Mutants of a minibinder against a DUF924 protein

The target was a DUF924 domain-containing protein from Sphingomonadales.

Target sequence: MSERWPDEILSFWFEELNPKDWWNKNEAVDTICKERFLELWEKQKSKSADAFLDAPQTALAAIILFDQFPRNMFRDQADAFSTDHLAQQIAEKAVDLGLDQPLTEQQRPFLYMPFMHAEDINLQNKSVILFARLGSNEKFANSHRDVIAKFGRFPHRNALLGRRTSPEEQAAIDAGASW

Starting binder sequence: MTEEEIIRAEYREAIKELYQGPAPEGALDYFISKVAKKTKVSVPKLRKLFDEEFEKYDKEQEAKQ

Folding the sequences together gives this model.
Amino acid sequence: MSERWPDEILSFWFEELNPKDWWNKNEAVDTICKERFLELWEKQKSKSADAFLDAPQTALAAIILFDQFPRNMFRDQADAFSTDHLAQQIAEKAVDLGLDQPLTEQQRPFLYMPFMHAEDINLQNKSVILFARLGSNEKFANSHRDVIAKFGRFPHRNALLGRRTSPEEQAAIDAGASW
Amino acid sequence: MTEEEIIRAEYREAIKELYQGPAPEGALDYFISKVAKKTKVSVPKLRKLFDEEFEKYDKEQEAKQ
């Protein structure tokens, strides 16, 4: 079972879920994700990024485990972001090794998603380039980079992370323009 | 053309983008907020209109299989 976890994650994410579940809040999906994958996440999160680079499918599954699943399992909690750095490292190394090339048009955006989620302008610049090449999600990539260029961080996360929100950040949150 | 027809057309384009791959959490709220600034239609009704257009698009994609 543990050797099969990449296939189990990819089957869950791409075959069992509907596309709307990737961006729409669904408590049932959150519960299932936690029941099936929380222990795996706890076990794998202490490993280095290098442990996940043996195959394109393993790298993609690990990125989903560390970037996507915490957002489902820990919705409205700081832990939602706690493995973003690991997902970013895996994504950078995977792209450098060309592990994104064999992925389908549906899969490849998820391999790049850690860059769009990064509170780091250099990773945001990478995100914009990669999503422009892909030809999908370009609007979201550009919008995320604009927020990081302006604030250095995503203001919607401030409350969860115990960060004080400036008046400019609050205006962006109120306008739905802060991610 | 009616305000509702305009809103549905705008949602249709947003839904096409969402179907191309992952979107960040809050992408739906982002599109609803943008439309809400242009109209006096309530957010609950705007959400209902979005759900209706999404369902139509979903069925069209299934029919292409």

All structures were computer models, and the effects on binding were predicted from their interfaces rather than measured.

With E25->K in its loop and F31->Y in helix 2, the first mutant ranked far above the starting design as a predicted binder. E25 had only grazed target R71 and W179. The lysine hydrogen-bonded to the target's W22 backbone, Q68 and N72, and lay against R71, an arrangement that suits a long, flexible side chain ending in a hydrogen-bond donor. Y31 kept the ring's contact with target F140 and added a hydrogen bond to K139. Elsewhere, binder P22 reached target Q106, and binder D29 hydrogen-bonded to target S178. This mutant alone could not divide the credit between the mutations, and both went into the new baseline.

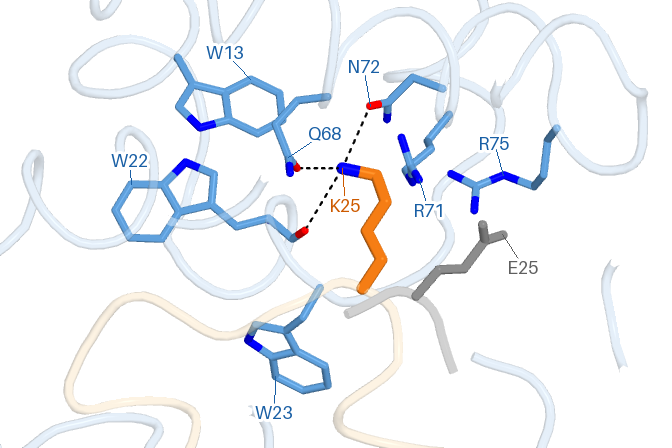
E25->K near target W22, Q68, R71 and N72, with the old side chain in gray, the new one in orange and target residues in blue. The close-ups each come from a single predicted structure, whose polar contacts are dashed; the text goes by what most predictions agree on, which may be fewer bonds.

A27->L, in binder helix 2, greatly diminished predicted binding. The alanine's methyl group had rested on target F140. The leucine mutant could not be placed reliably on the target, so there were no new contacts to inspect. Possibly the space beside that ring was too tight for a larger, branched side chain. A27 stayed.

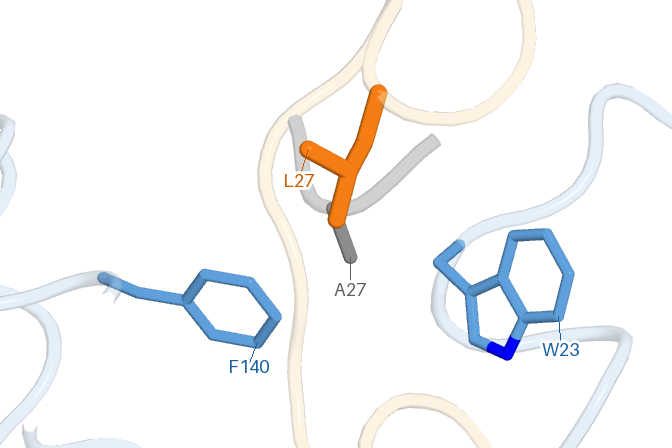
A27->L beside target W23 and F140.

The loop mutant K25->Y was predicted to underperform the baseline by a wide margin. Tyrosine still leaned on target R71, but the hydrogen bonds to the target's W22 backbone, Q68 and N72 were gone. Nearby, binder P24 picked up target M113 while binder P22 lost target Q106. A hydroxyl on a rigid ring apparently could not stand in for the lysine's ammonium group, and K25 was kept.

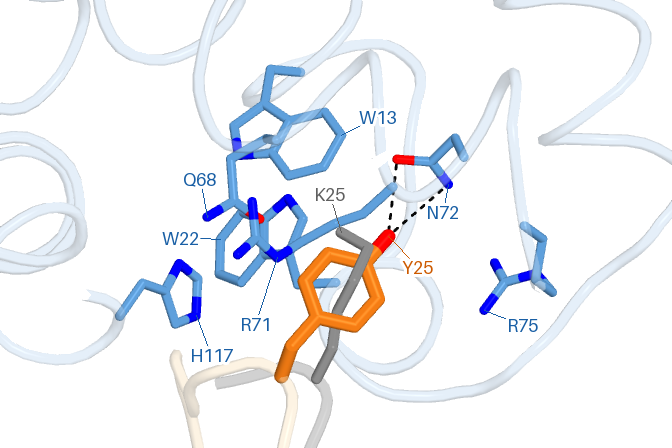
K25->Y among target W22, Q68, R71, N72 and H117.

Under Y19->F, in binder helix 1, the modelled interaction with the target was favored. Both rings sat against target K20 and W23, so the contacts did not explain the gain. The tyrosine hydroxyl had made no hydrogen bond to the target, and removing it may have spared the cost of partly burying a polar group. F19 joined the baseline.

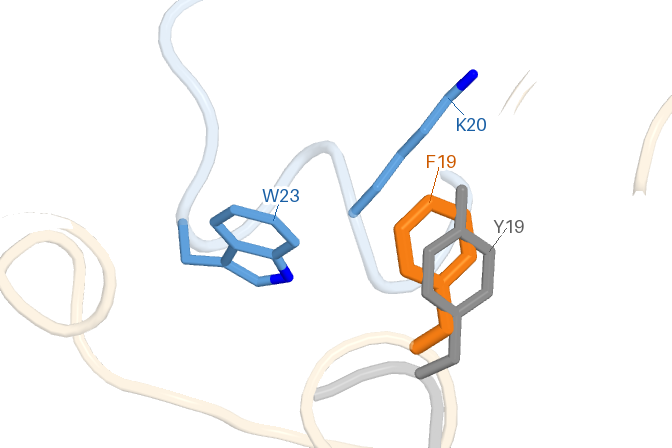
Y19->F beside target K20 and W23.

Y31->W, within binder helix 2, strongly disfavored binding in the prediction. Tyrosine had hydrogen-bonded to target K139 and rested against F140, whereas the tryptophan mutant gave no trustworthy bound arrangement. The larger indole may not have fitted there, although that was only an inference from its size. The baseline retained Y31.

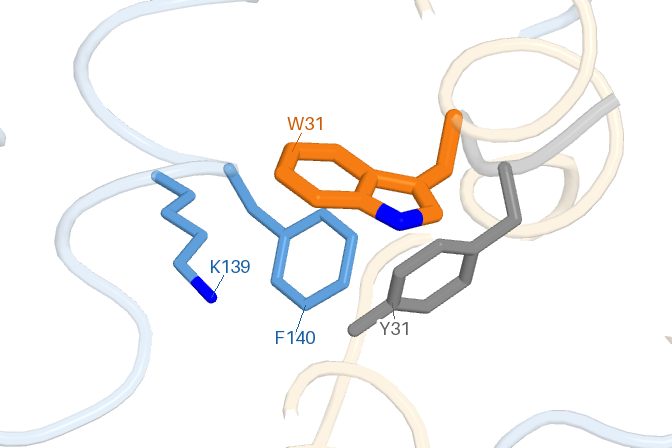
Y31->W beside target K139 and F140.

P22->Q, in the binder loop, seemed to hurt predicted binding badly. Glutamine touched the same target residues as proline, namely W22, Q106, P109 and F110, and preserved the backbone hydrogen bond to N137. Binder P24 even gained target M113, so lost contacts were not the explanation. Proline restricts the backbone and offers a compact nonpolar ring, and it may have both shaped the loop and suited this largely hydrophobic patch better than a flexible amide. P22 remained.

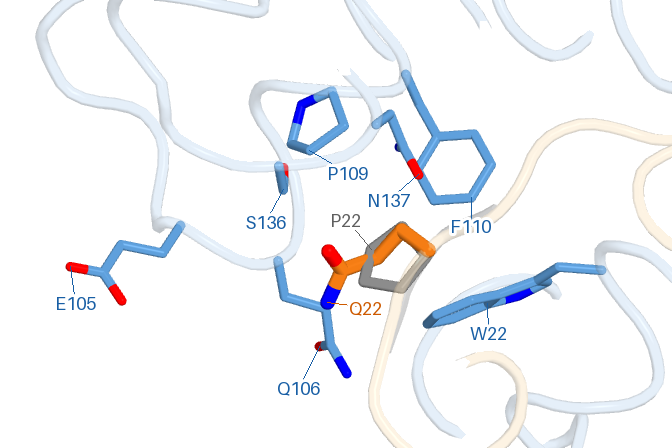
P22->Q with target W22, Q106, P109, F110 and N137.

With V43->E in helix 3, the binder fell far below the baseline in computed binding. Valine had only brushed target D174, A175 and G176, and glutamate found no lasting partner. Binder F54 also lost target N24, while binder P24 gained target H144. Placing a carboxylate near target D174 could have been repulsive, which would explain why so lightly engaged a position mattered. The mutation was dropped.

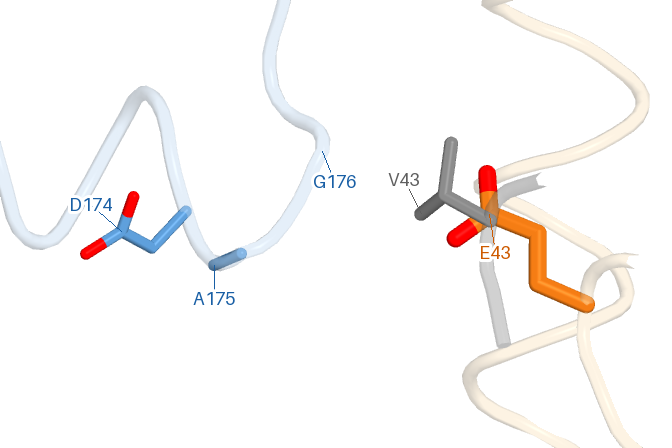
V43->E near target D174, A175 and G176.

Y31->F, which restored the starting residue in binder helix 2, left predicted binding essentially unaffected. Phenylalanine gave up the hydrogen bond to target K139 but nestled against both K139 and F140, and binder D29 gained packing against target S178. The six-membered ring therefore appeared sufficient, which pointed to K25 as the main source of the first mutant's gain. Y31 stayed in the baseline.

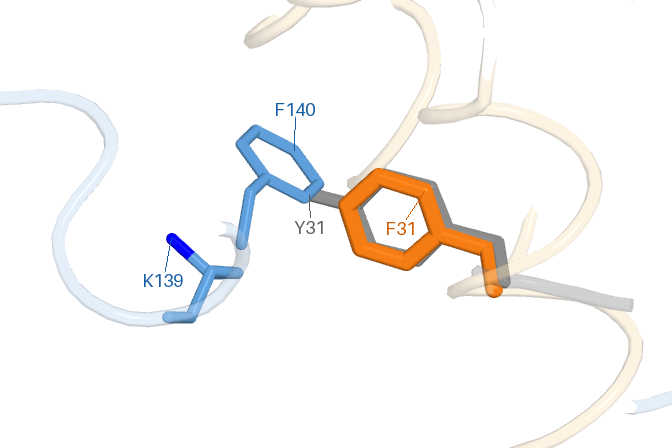
Y31->F beside target K139 and F140.

The helix 3 mutant D58->T substantially underperformed the baseline in the prediction. Aspartate had lain against target K20 and formed a salt bridge with it. Threonine, being uncharged, could not replace that pairing and made no persistent contact with the target. The lost salt bridge was the likeliest cause, and D58 was retained.

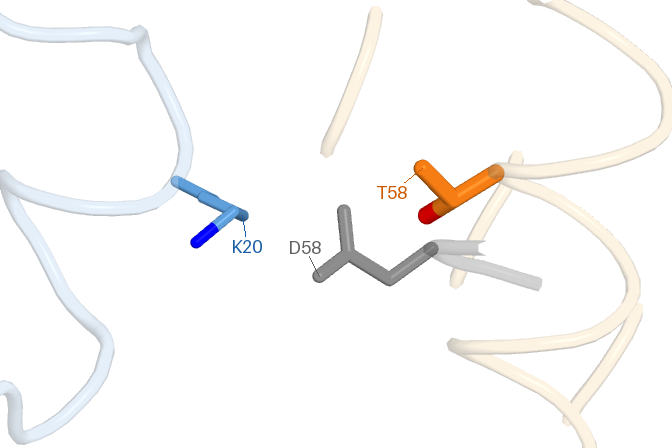
D58->T beside target K20.

Under K25->M, in the binder loop, the interaction was expected to be heavily disfavored. Methionine preserved the contact with target R71, and binder P24 gained target M113, but the hydrogen bonds to the target's W22 backbone, Q68 and N72 disappeared. Methionine approximates lysine's length and flexibility without its charged tip, so the comparison suggested that filling the space was not enough. The lysine stayed.

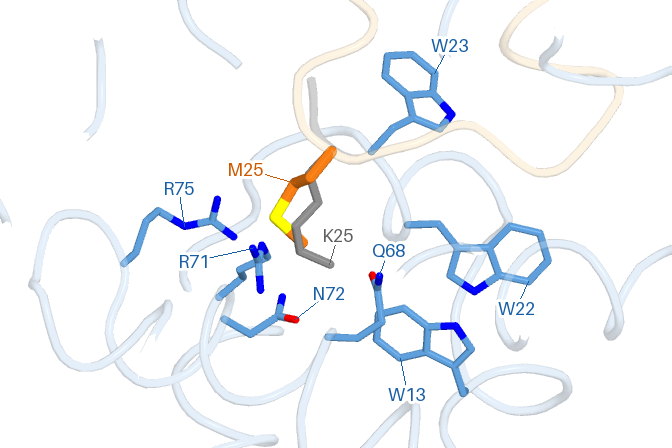
K25->M among target W22, Q68, R71 and N72.

G21->S, within the binder loop, disfavored modelled binding. Glycine had made only glancing contact with target P19 and W22, and serine did no more with target W22, W23 and N137. The neighboring binder P22 lost target Q106, although binder D29 gained packing against target S178. Glycine allows backbone angles that other residues adopt less easily, so serine may have nudged the loop out of its preferred shape. G21 was kept.

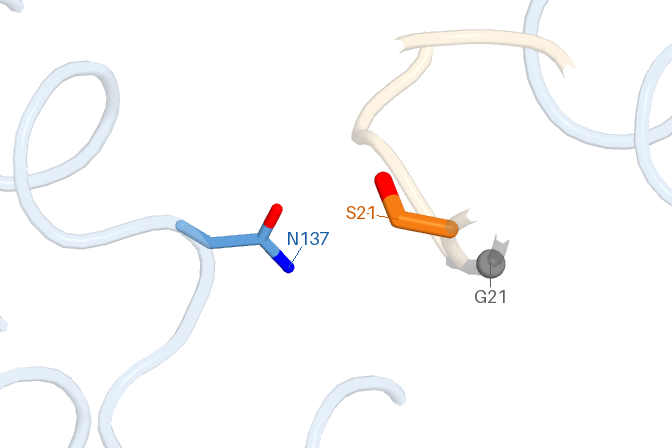
G21->S near target N137.

Together, K25->E in the loop and Y31->F in helix 2 appeared to hurt the binder's predicted affinity severely. Glutamate formed a salt bridge with target R75 but gave up the lysine's hydrogen bonds and its contact with target R71. F31 held on to target F140 without the hydrogen bond to K139. Binder P22 lost target Q106, and binder D29 lost its hydrogen bond to target S178. Since Y31->F alone had been about neutral, the damage most likely came from position 25, where even a salt bridge did not make up for the lysine. Neither mutation was carried forward.

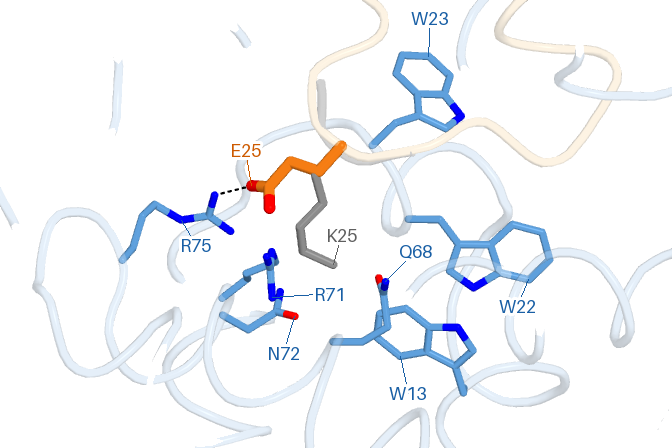
K25->E among target W22, Q68, R71, N72 and R75.

With L28->P, near the beginning of helix 2, the binder ranked above the baseline in predicted binding. Leucine had touched target W23 in the starting design but had no stable target contact in the baseline, whereas proline settled against that indole. Proline is often tolerated in the first turn of a helix and pairs well with aromatic rings, so it may have stiffened the exit from the loop while supplying a useful contact. P28 entered the baseline.

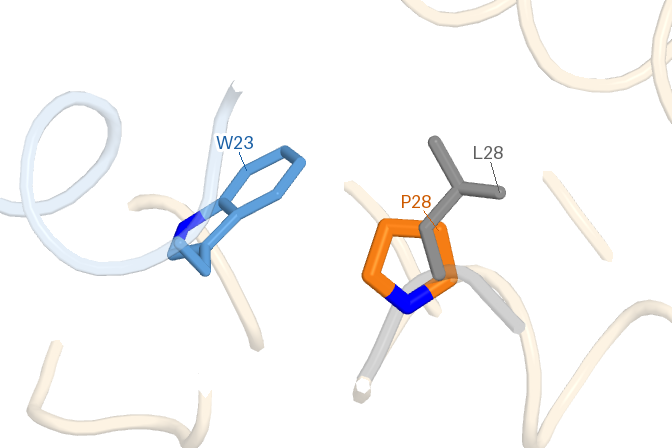
L28->P beside target W23.

Y30->K, in binder helix 2, sharply diminished computed binding. Tyrosine had spanned target K139, F140 and S143. Lysine kept K139 and F140 but lost S143, and binder Y31 no longer lay against target K139. Trading a broad aromatic surface for a positive charge beside the target's own lysine probably cost both packing and electrostatic complementarity. Y30 remained.

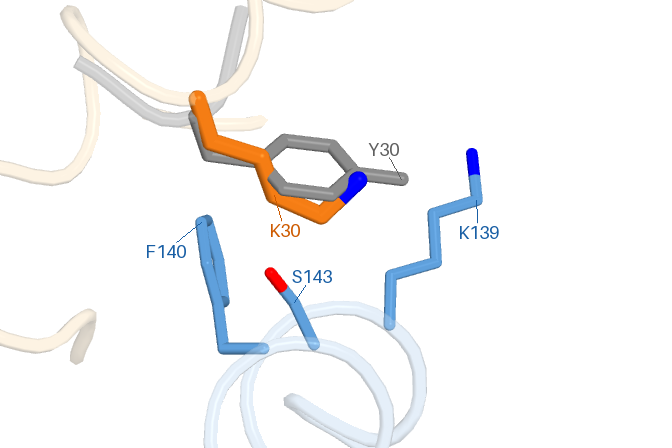
Y30->K with target K139, F140 and S143.

The loop mutant K25->S was predicted to underperform the baseline. Serine only skimmed target W22, W23 and R71, and was presumably too short to reproduce the lysine's hydrogen bonds to the target's W22 backbone, Q68 and N72. The loss was less severe than those with tyrosine or methionine, perhaps because a small polar residue was easier to accommodate, though the baseline had changed in between. K25 was retained.

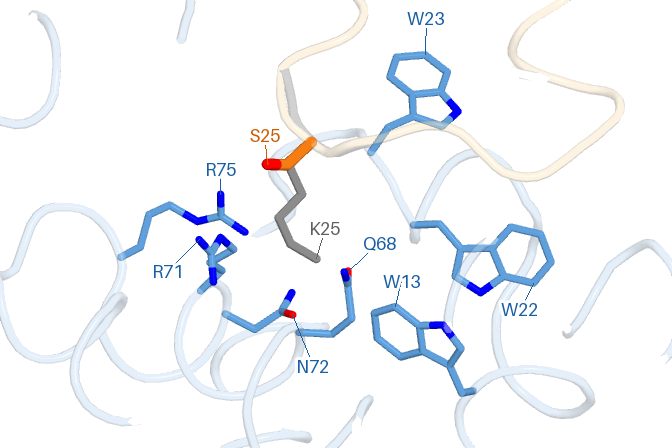
K25->S among target W22, W23, Q68, R71 and N72.

The best design overall carried E25->K, F31->Y, Y19->F and L28->P, and its predicted binding ranked far above that of the start.

Final binder sequence: MTEEEIIRAEYREAIKELFQGPAPKGAPDYYISKVAKKTKVSVPKLRKLFDEEFEKYDKEQEAKQ

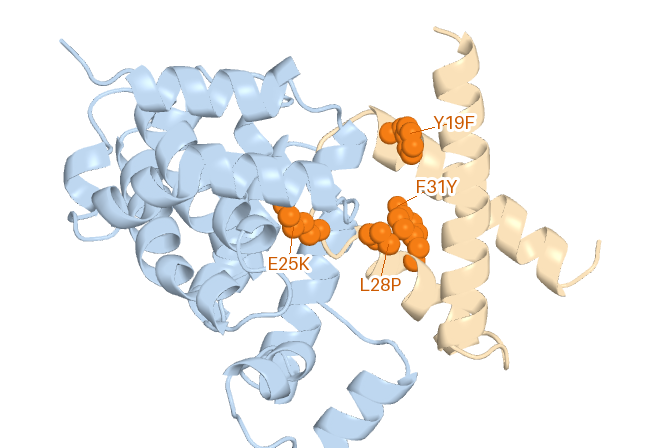
The whole final complex, with the target in pale blue, the binder in pale orange and the side chains that differ from the start as orange spheres.

In this confidently modelled complex, the binder's loop carried much of the interface. The predictions favored lysine at binder position 25, where it could donate hydrogen bonds to the target's W22 backbone, Q68 and N72. They also favored glycine at binder position 21 and proline at 22, the latter against target W22, P109 and F110. Around target W23, they preferred the nonpolar rings of binder F19 and P28. Around target K139 and F140, they preferred a small alanine at binder position 27, tyrosine at 30, and either tyrosine or phenylalanine at 31. In helix 3, they favored the acidic D58 opposite target K20 and the uncharged V43 beside target A175 and G176.

The predictions argued against extra bulk at binder positions 27 and 31, against glutamine at 22 or serine at 21, and against giving up the salt bridge at 58. They also disfavored charges placed near like charges, as with binder E43 near target D174 or binder K30 near target K139. At binder position 25, none of the aromatic, nonpolar, acidic or short polar alternatives tried matched lysine in predicted binding.